The target is a glutathione S-transferase family protein from Rhodocyclales.

Target sequence: MQLIGMLDSPFVRRTFITARLLEIPFEHRPLSIFRNFSEVHSINPLVKVPILVFNDGETMVDSGLIIEYFEESARTRTLMPAQSAQRRRCRRLNSFGLALAEKSVQLYYEIGLRPQQLRWDEWITRQTGQLRDGAALIESEIADASDEWLCGREMCHADVTLAVAWRFSQFVLPHILEPELHPRLAELSARAEELPAFKAAQFE

Starting minibinder: SRRELFRRYKEFALENVDDPNEMDILVGSGKEFFIRDLGPDVDPSDPDAVEARAREKGFEEHQIAFMRRFLESLQ

Every structure and binding verdict here comes from computation, with no experimental measurement behind it.

## Candidate 1: Asp24→Phe, Ser29→Ala

In the binder's second helix, Asp24 hydrogen bonds to target Tyr109, and Ser29 rests against target Phe34. Set against the starting design, the variant has superior predicted binding, so both mutations carry forward.

The new Phe24 touches target Phe34, Tyr109 and Leu113, while Ala29 stays against Phe34. An aromatic ring probably suits this hydrophobic patch better than a charge, though either mutation could be responsible.

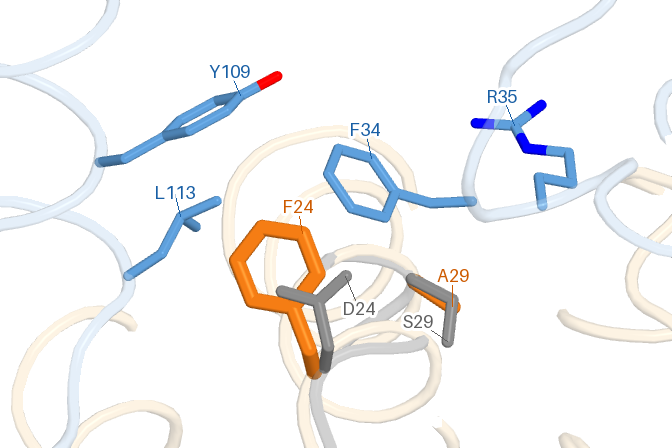
Asp24→Phe and Ser29→Ala, with old side chains in gray, new ones in orange, and target Phe34, Arg35, Tyr109 and Leu113 in blue. Dashes in these pictures mark polar contacts in a single prediction; a bond that most other predictions lack is treated as absent in the text.

## Candidate 2: Lys10→Trp, Phe59→Trp

Binder Lys10, in the first helix, hydrogen bonds to the target's Gly112 backbone and touches its Pro115. Binder Phe59, in a loop, leans on target Arg35. Think of these mutations as a large downgrade to predicted binding.

No reliable bound arrangement emerges, leaving no contacts to interpret. One or both tryptophans may be too bulky.

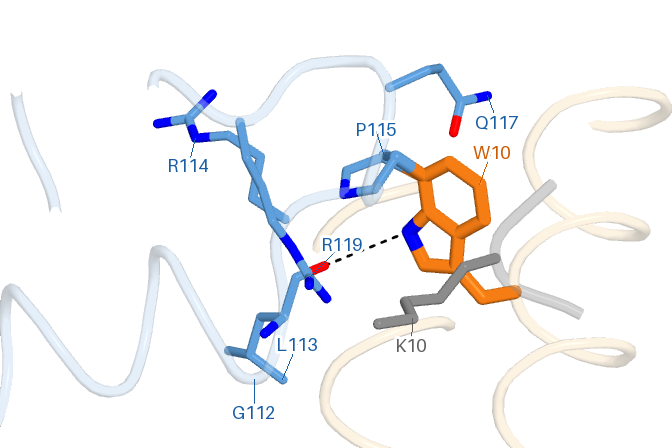
Lys10→Trp, with target Gly112, Leu113 and Pro115.

## Candidate 3: Val27→Thr, Ala29→Phe

Consider mutating the binder's Val27 and Ala29, which touch target Leu113 and Phe34, respectively. Relative to the best design so far, predicted affinity is sharply lowered.

Thr27 hydrogen bonds to the target's Leu113 backbone, and Phe29 reaches target Arg35 as well as Phe34. But binder Glu60 loses its backbone partners, target Phe37 and Ser38. The large ring may push the binder out of position.

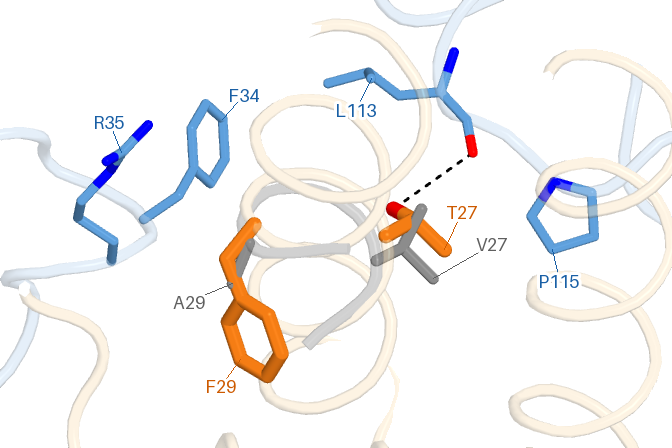
Ala29→Phe and Val27→Thr, with target Phe34, Arg35, Leu113 and Pro115.

## Candidate 4: Leu14→Ala, Asp37→Glu

Leu14, in the binder's first helix, touches target Pro115, Gln117 and Leu118. Asp37, in its second, forms a salt bridge with target Arg35. Against the best design so far, modelled binding is superior, and both mutations carry forward.

Ala14 gives up target Leu118, which binder Met23 picks up. Glu37 keeps the salt bridge and also lies against Arg35. Its extra carbon may improve the fit, but the two contributions can't be separated.

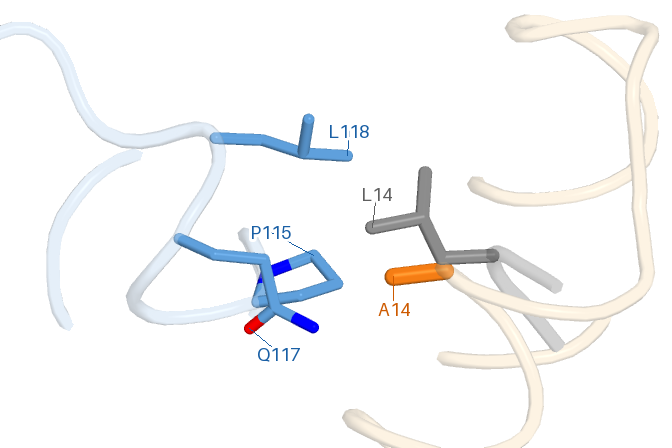
Leu14→Ala, with target Pro115, Gln117 and Leu118.

## Candidate 5: Asp41→Ser, Phe59→Tyr

Both positions sit in binder loops: Asp41 has no lasting target contact, and Phe59 leans on target Arg35. Think of the pair as a predicted downgrade to binding.

Tyr59 still touches Arg35, but that arginine loses its salt bridge to binder Glu32 and its hydrogen bond to the binder's Lys57 backbone. The added hydroxyl may unsettle this network.

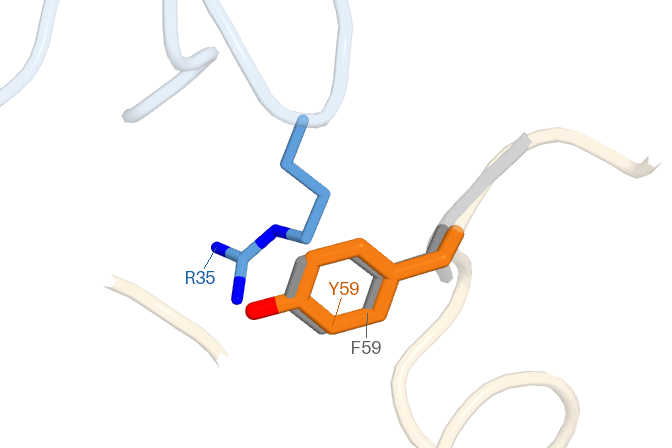
Phe59→Tyr, with target Arg35.

## Candidate 6: Phe24→Tyr, Glu60→Gln

Consider binder Phe24, on the hydrophobic patch, and Glu60, a binder loop residue that hydrogen bonds to target Ser38 and the backbone of target Phe37 and Ser38. With both mutated, expected affinity is lowered.

Tyr24 keeps the same neighbors. Gln60 still bonds to Ser38 but trades those backbone partners for target Arg35. A neutral amide probably holds this site less well than a carboxylate.

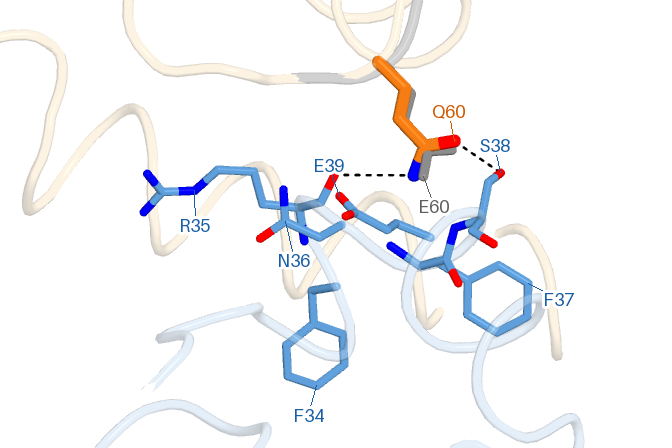
Glu60→Gln, with target Arg35, Phe37 and Ser38.

## Candidate 7: Glu11→Ser, Ala29→Tyr

Glu11, in the binder's first helix, only grazes target Gln117, while binder Ala29 sits against target Phe34. Compared with the best design so far, computed binding is far inferior.

Ser11 remains peripheral and Tyr29 still meets Phe34, but binder Lys10 and Phe24 both lose target Leu113. A bulky residue 29 may lever the binder off the hydrophobic patch.

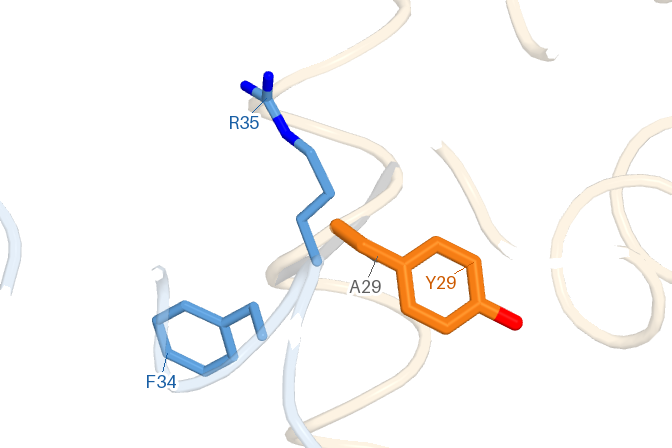
Ala29→Tyr, with target Phe34 and Arg35.

## Candidate 8: Ile25→Leu, Gly28→Thr

In the binder's second helix, Ile25 rests on target Phe37, and Gly28 brushes target Phe34 and Leu113. These mutations amount to a major downgrade in predicted binding.

Leu25 only skims Phe37. Thr28 now presses against Phe34 and Leu113, while binder Ala29 loses Phe34. Glycine's lack of a side chain may be what lets this helix lie close.

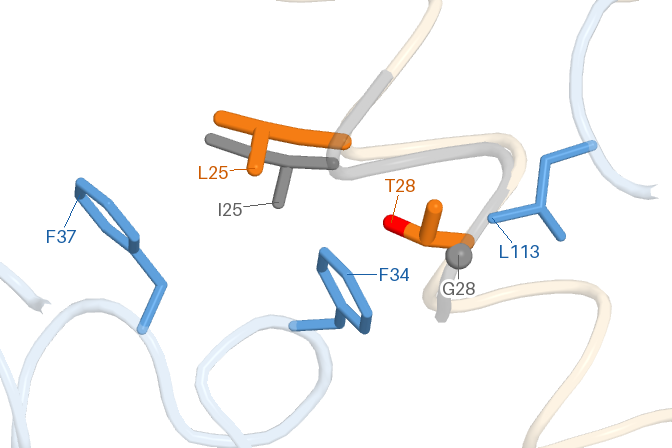
Gly28→Thr and Ile25→Leu, with target Phe34, Phe37 and Leu113.

## Candidate 9: Glu37→Phe, Gln63→Asn

Consider binder Glu37, salt-bridged to target Arg35, and Gln63, which reaches from the binder's fourth helix to hydrogen bond with the target's Phe34 backbone. Mutating them lowers modelled affinity.

The binder's new Phe37 touches Arg35 but cannot pair with its charge, and the shorter Asn63 drops the backbone bond. New backbone bonds elsewhere apparently don't compensate.

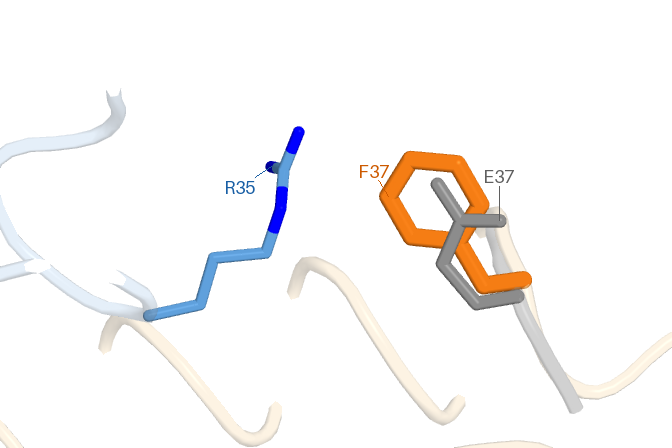
Glu37→Phe, with target Arg35.

## Candidate 10: Ala29→Gly, Gln63→Ser

Both binder residues meet target Phe34, Ala29 by packing and Gln63 through a hydrogen bond. Set beside the best design so far, this variant has inferior predicted binding.

Gly29 hardly reaches Phe34, and Ser63 has no persistent contact. Both may be too small, and glycine can also destabilize a helix.

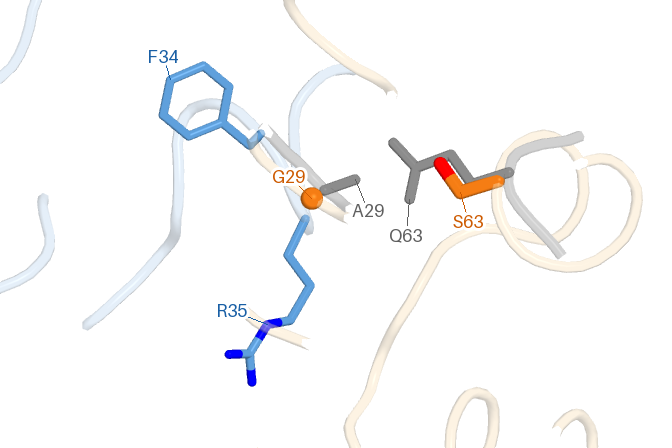
Ala29→Gly and Gln63→Ser, with target Phe34 and Arg35.

## Candidate 11: Ala14→His, Phe59→Trp

Binder Ala14 touches target Pro115 and Gln117, and binder Phe59 lies against target Arg35. Think of enlarging both as a steep downgrade to computed binding.

His14 keeps only Pro115, and Trp59 stays on Arg35. Binder Lys31 loses its hydrogen bond to target Tyr108, and binder Glu32 ends up near the like charge of target Asp8. Extra bulk at either site may shift the whole interface.

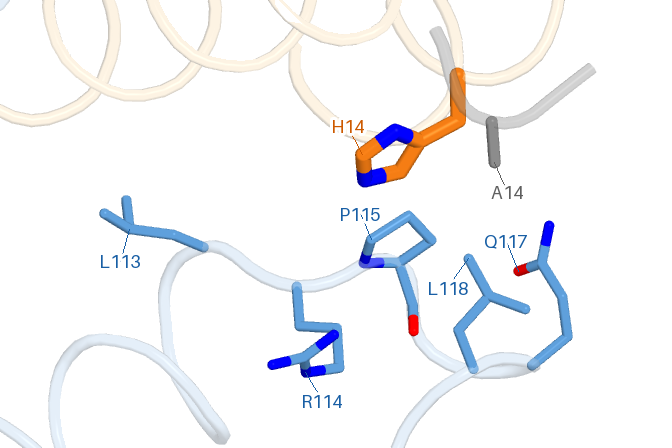
Ala14→His, with target Pro115, Gln117 and Leu118.

## Candidate 12: Glu60→Asp, Gln63→Asn

Consider shortening two binder side chains that hydrogen bond to the target's backbone: Glu60 to target Phe37 and Ser38, and Gln63 to target Phe34. Predicted affinity falls below that of the best design so far.

Asn63 keeps its bond this time, but Asp60 makes only a backbone-to-backbone bond with target Arg35. Position 60 seems to need reach as well as charge.

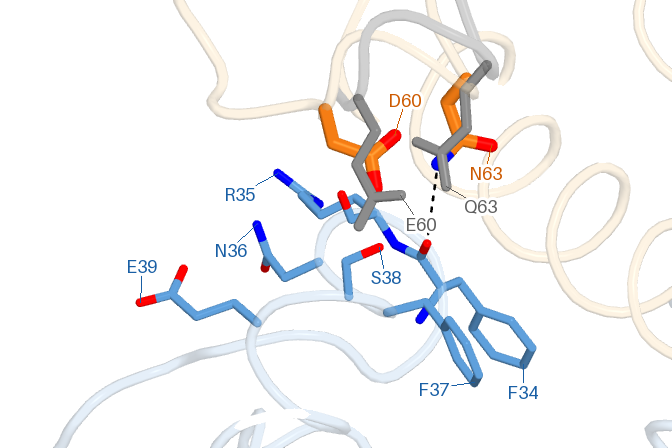
Glu60→Asp and Gln63→Asn, with target Phe34, Arg35, Phe37 and Ser38.

## Candidate 13: Glu32→Lys, Glu60→Arg

Glu32, in the binder's second helix, hydrogen bonds to target Ser32 and pairs with target Arg35, while binder Glu60 holds target Phe37 and Ser38. Against the best design so far, expected binding is far inferior.

The prediction cannot place this binder with any certainty. Two positive charges replacing acids near Arg35 would plausibly turn attraction into repulsion.

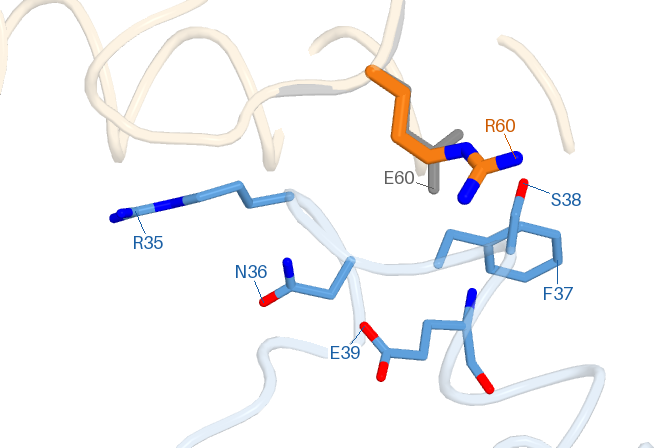
Glu60→Arg laid onto the earlier design's pose, with target Arg35, Phe37 and Ser38.

## Candidate 14: Ala29→Ile, Gly58→Gln

Binder Ala29 contacts target Phe34, and Gly58, in a binder loop, lightly touches target Arg35 and Asn36. Read these mutations as a large predicted downgrade to binding.

Ile29 retains Phe34 and the Gln58 backbone bonds to Arg35, but binder Glu32 loses its salt bridge. Crowding at position 29 is again a likely cause, though the loop may also need glycine's flexibility.

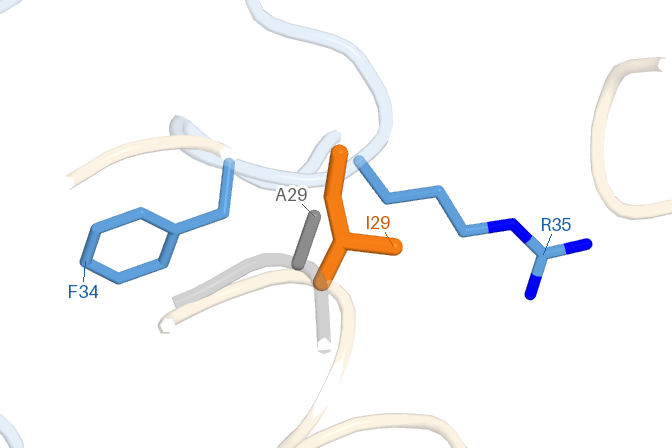
Ala29→Ile, with target Phe34 and Arg35.

## Candidate 15: Met23→Leu, His62→Asn

Consider Met23, in the binder's second helix, which touches target Pro115 and Leu118, and His62, in its fourth, which has no regular target partner. With both mutated, predicted affinity is about the same, and the best design so far stays.

Leu23 only brushes those residues, and Asn62 remains unengaged. This part of the interface appears to tolerate looser packing.

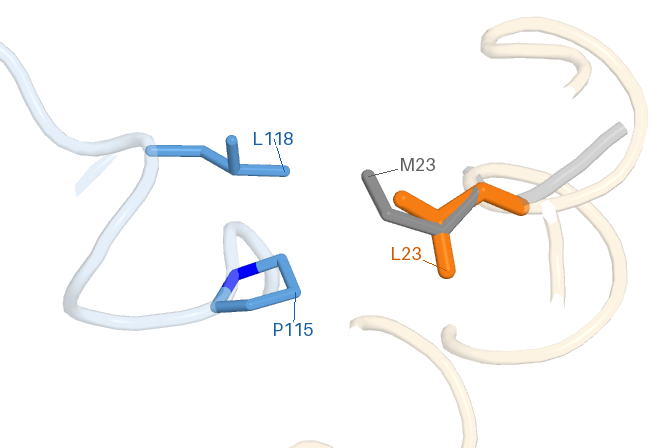
Met23→Leu, with target Pro115 and Leu118.

## Candidate 16: Glu32→Ile, Glu60→Pro

These binder glutamates make polar contacts, Glu32 with target Ser32 and Arg35, and Glu60 with target Phe37 and Ser38. The variant's computed binding is inferior to that of the best design so far.

Ile32 and Pro60 both settle against Arg35, but their side chains offer no hydrogen bonds or charge. Packing alone seems a poor substitute here.

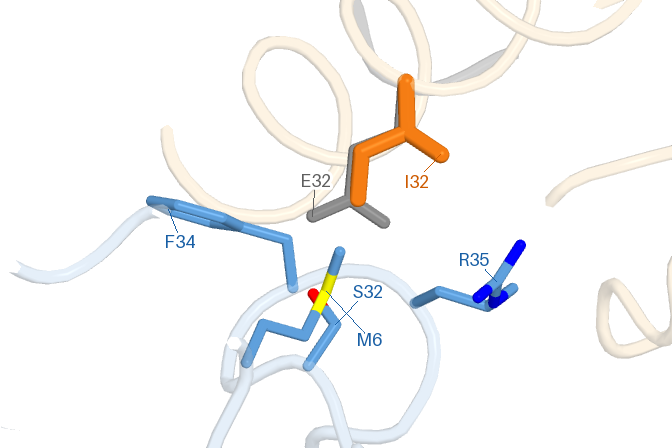
Glu32→Ile, with target Met6, Ser32, Phe34 and Arg35.

## Candidate 17: Phe6→Trp, Glu37→Asp

Phe6, in the binder's first helix, grazes target Gly112 and Leu113. Binder Glu37 both packs and pairs with target Arg35. Think of these mutations as a downgrade to modelled binding.

Trp6 makes fuller contact with Leu113, while Asp37 keeps the salt bridge but loses the packing. That fits a preference for the longer glutamate, although the tryptophan could share the blame.

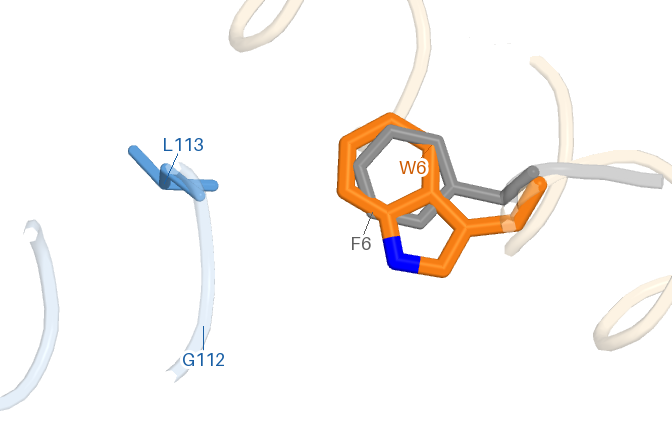
Phe6→Trp, with target Gly112 and Leu113.

## Candidate 18: Ala29→Phe, Gly58→Tyr

Consider aromatic replacements for binder Ala29, which rests on target Phe34, and binder Gly58, which skims target Arg35 and Asn36. Relative to the best design so far, expected affinity is greatly lowered.

Phe29 touches Phe34 and Arg35, while Tyr58 finds no stable partner. Binder Glu60 loses its bonds to the target backbone, just as in candidate 3, suggesting that their shared Phe29 is the cause.

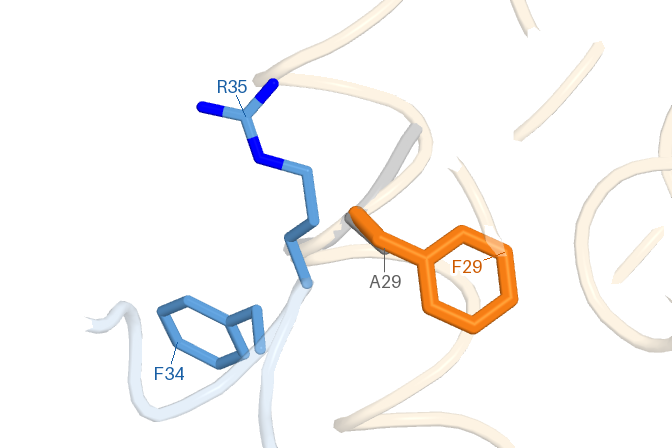
Ala29→Phe, with target Phe34 and Arg35.

## What this target wants

The best design overall is candidate 4, carrying Leu14→Ala, Asp24→Phe, Ser29→Ala and Asp37→Glu. It is predicted to bind far better than the start, with a confidently modelled interface.

Final sequence: SRRELFRRYKEFAAENVDDPNEMFILVGAGKEFFIRELGPDVDPSDPDAVEARAREKGFEEHQIAFMRRFLESLQ

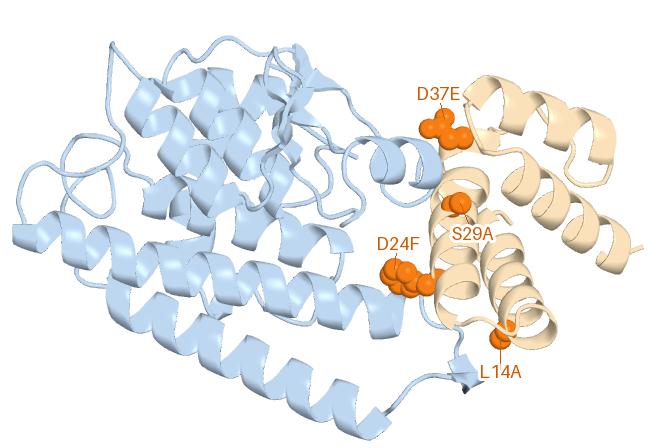
The final complex, with the target in pale blue, the binder in pale orange and the mutated side chains as orange spheres.

Mutations came in pairs, so preferences at single positions are inferences. The predictions favor a hydrophobic face on the binder's second helix, with aromatic Phe24 and aliphatic Ile25 and Val27 covering target Phe34, Phe37, Tyr109 and Leu113. The binder's small Gly28 and Ala29 appear to let that face sit close. Alongside it, binder Lys10 and Lys31 donate hydrogen bonds to target Gly112 and Tyr108, and alanine suffices at binder position 14.

Around target Arg35, the predictions favor glutamates at binder positions 32 and 37 and phenylalanine at 59. They also favor the binder's long, polar Glu60 and Gln63 for reaching the nearby target backbone.

The clearest thing to avoid is bulk at binder position 29, since every candidate with a large residue there has far weaker predicted binding. The predictions also discourage enlarging the binder's Phe59, removing its acids near target Arg35, or changing the length or charge of its Glu60.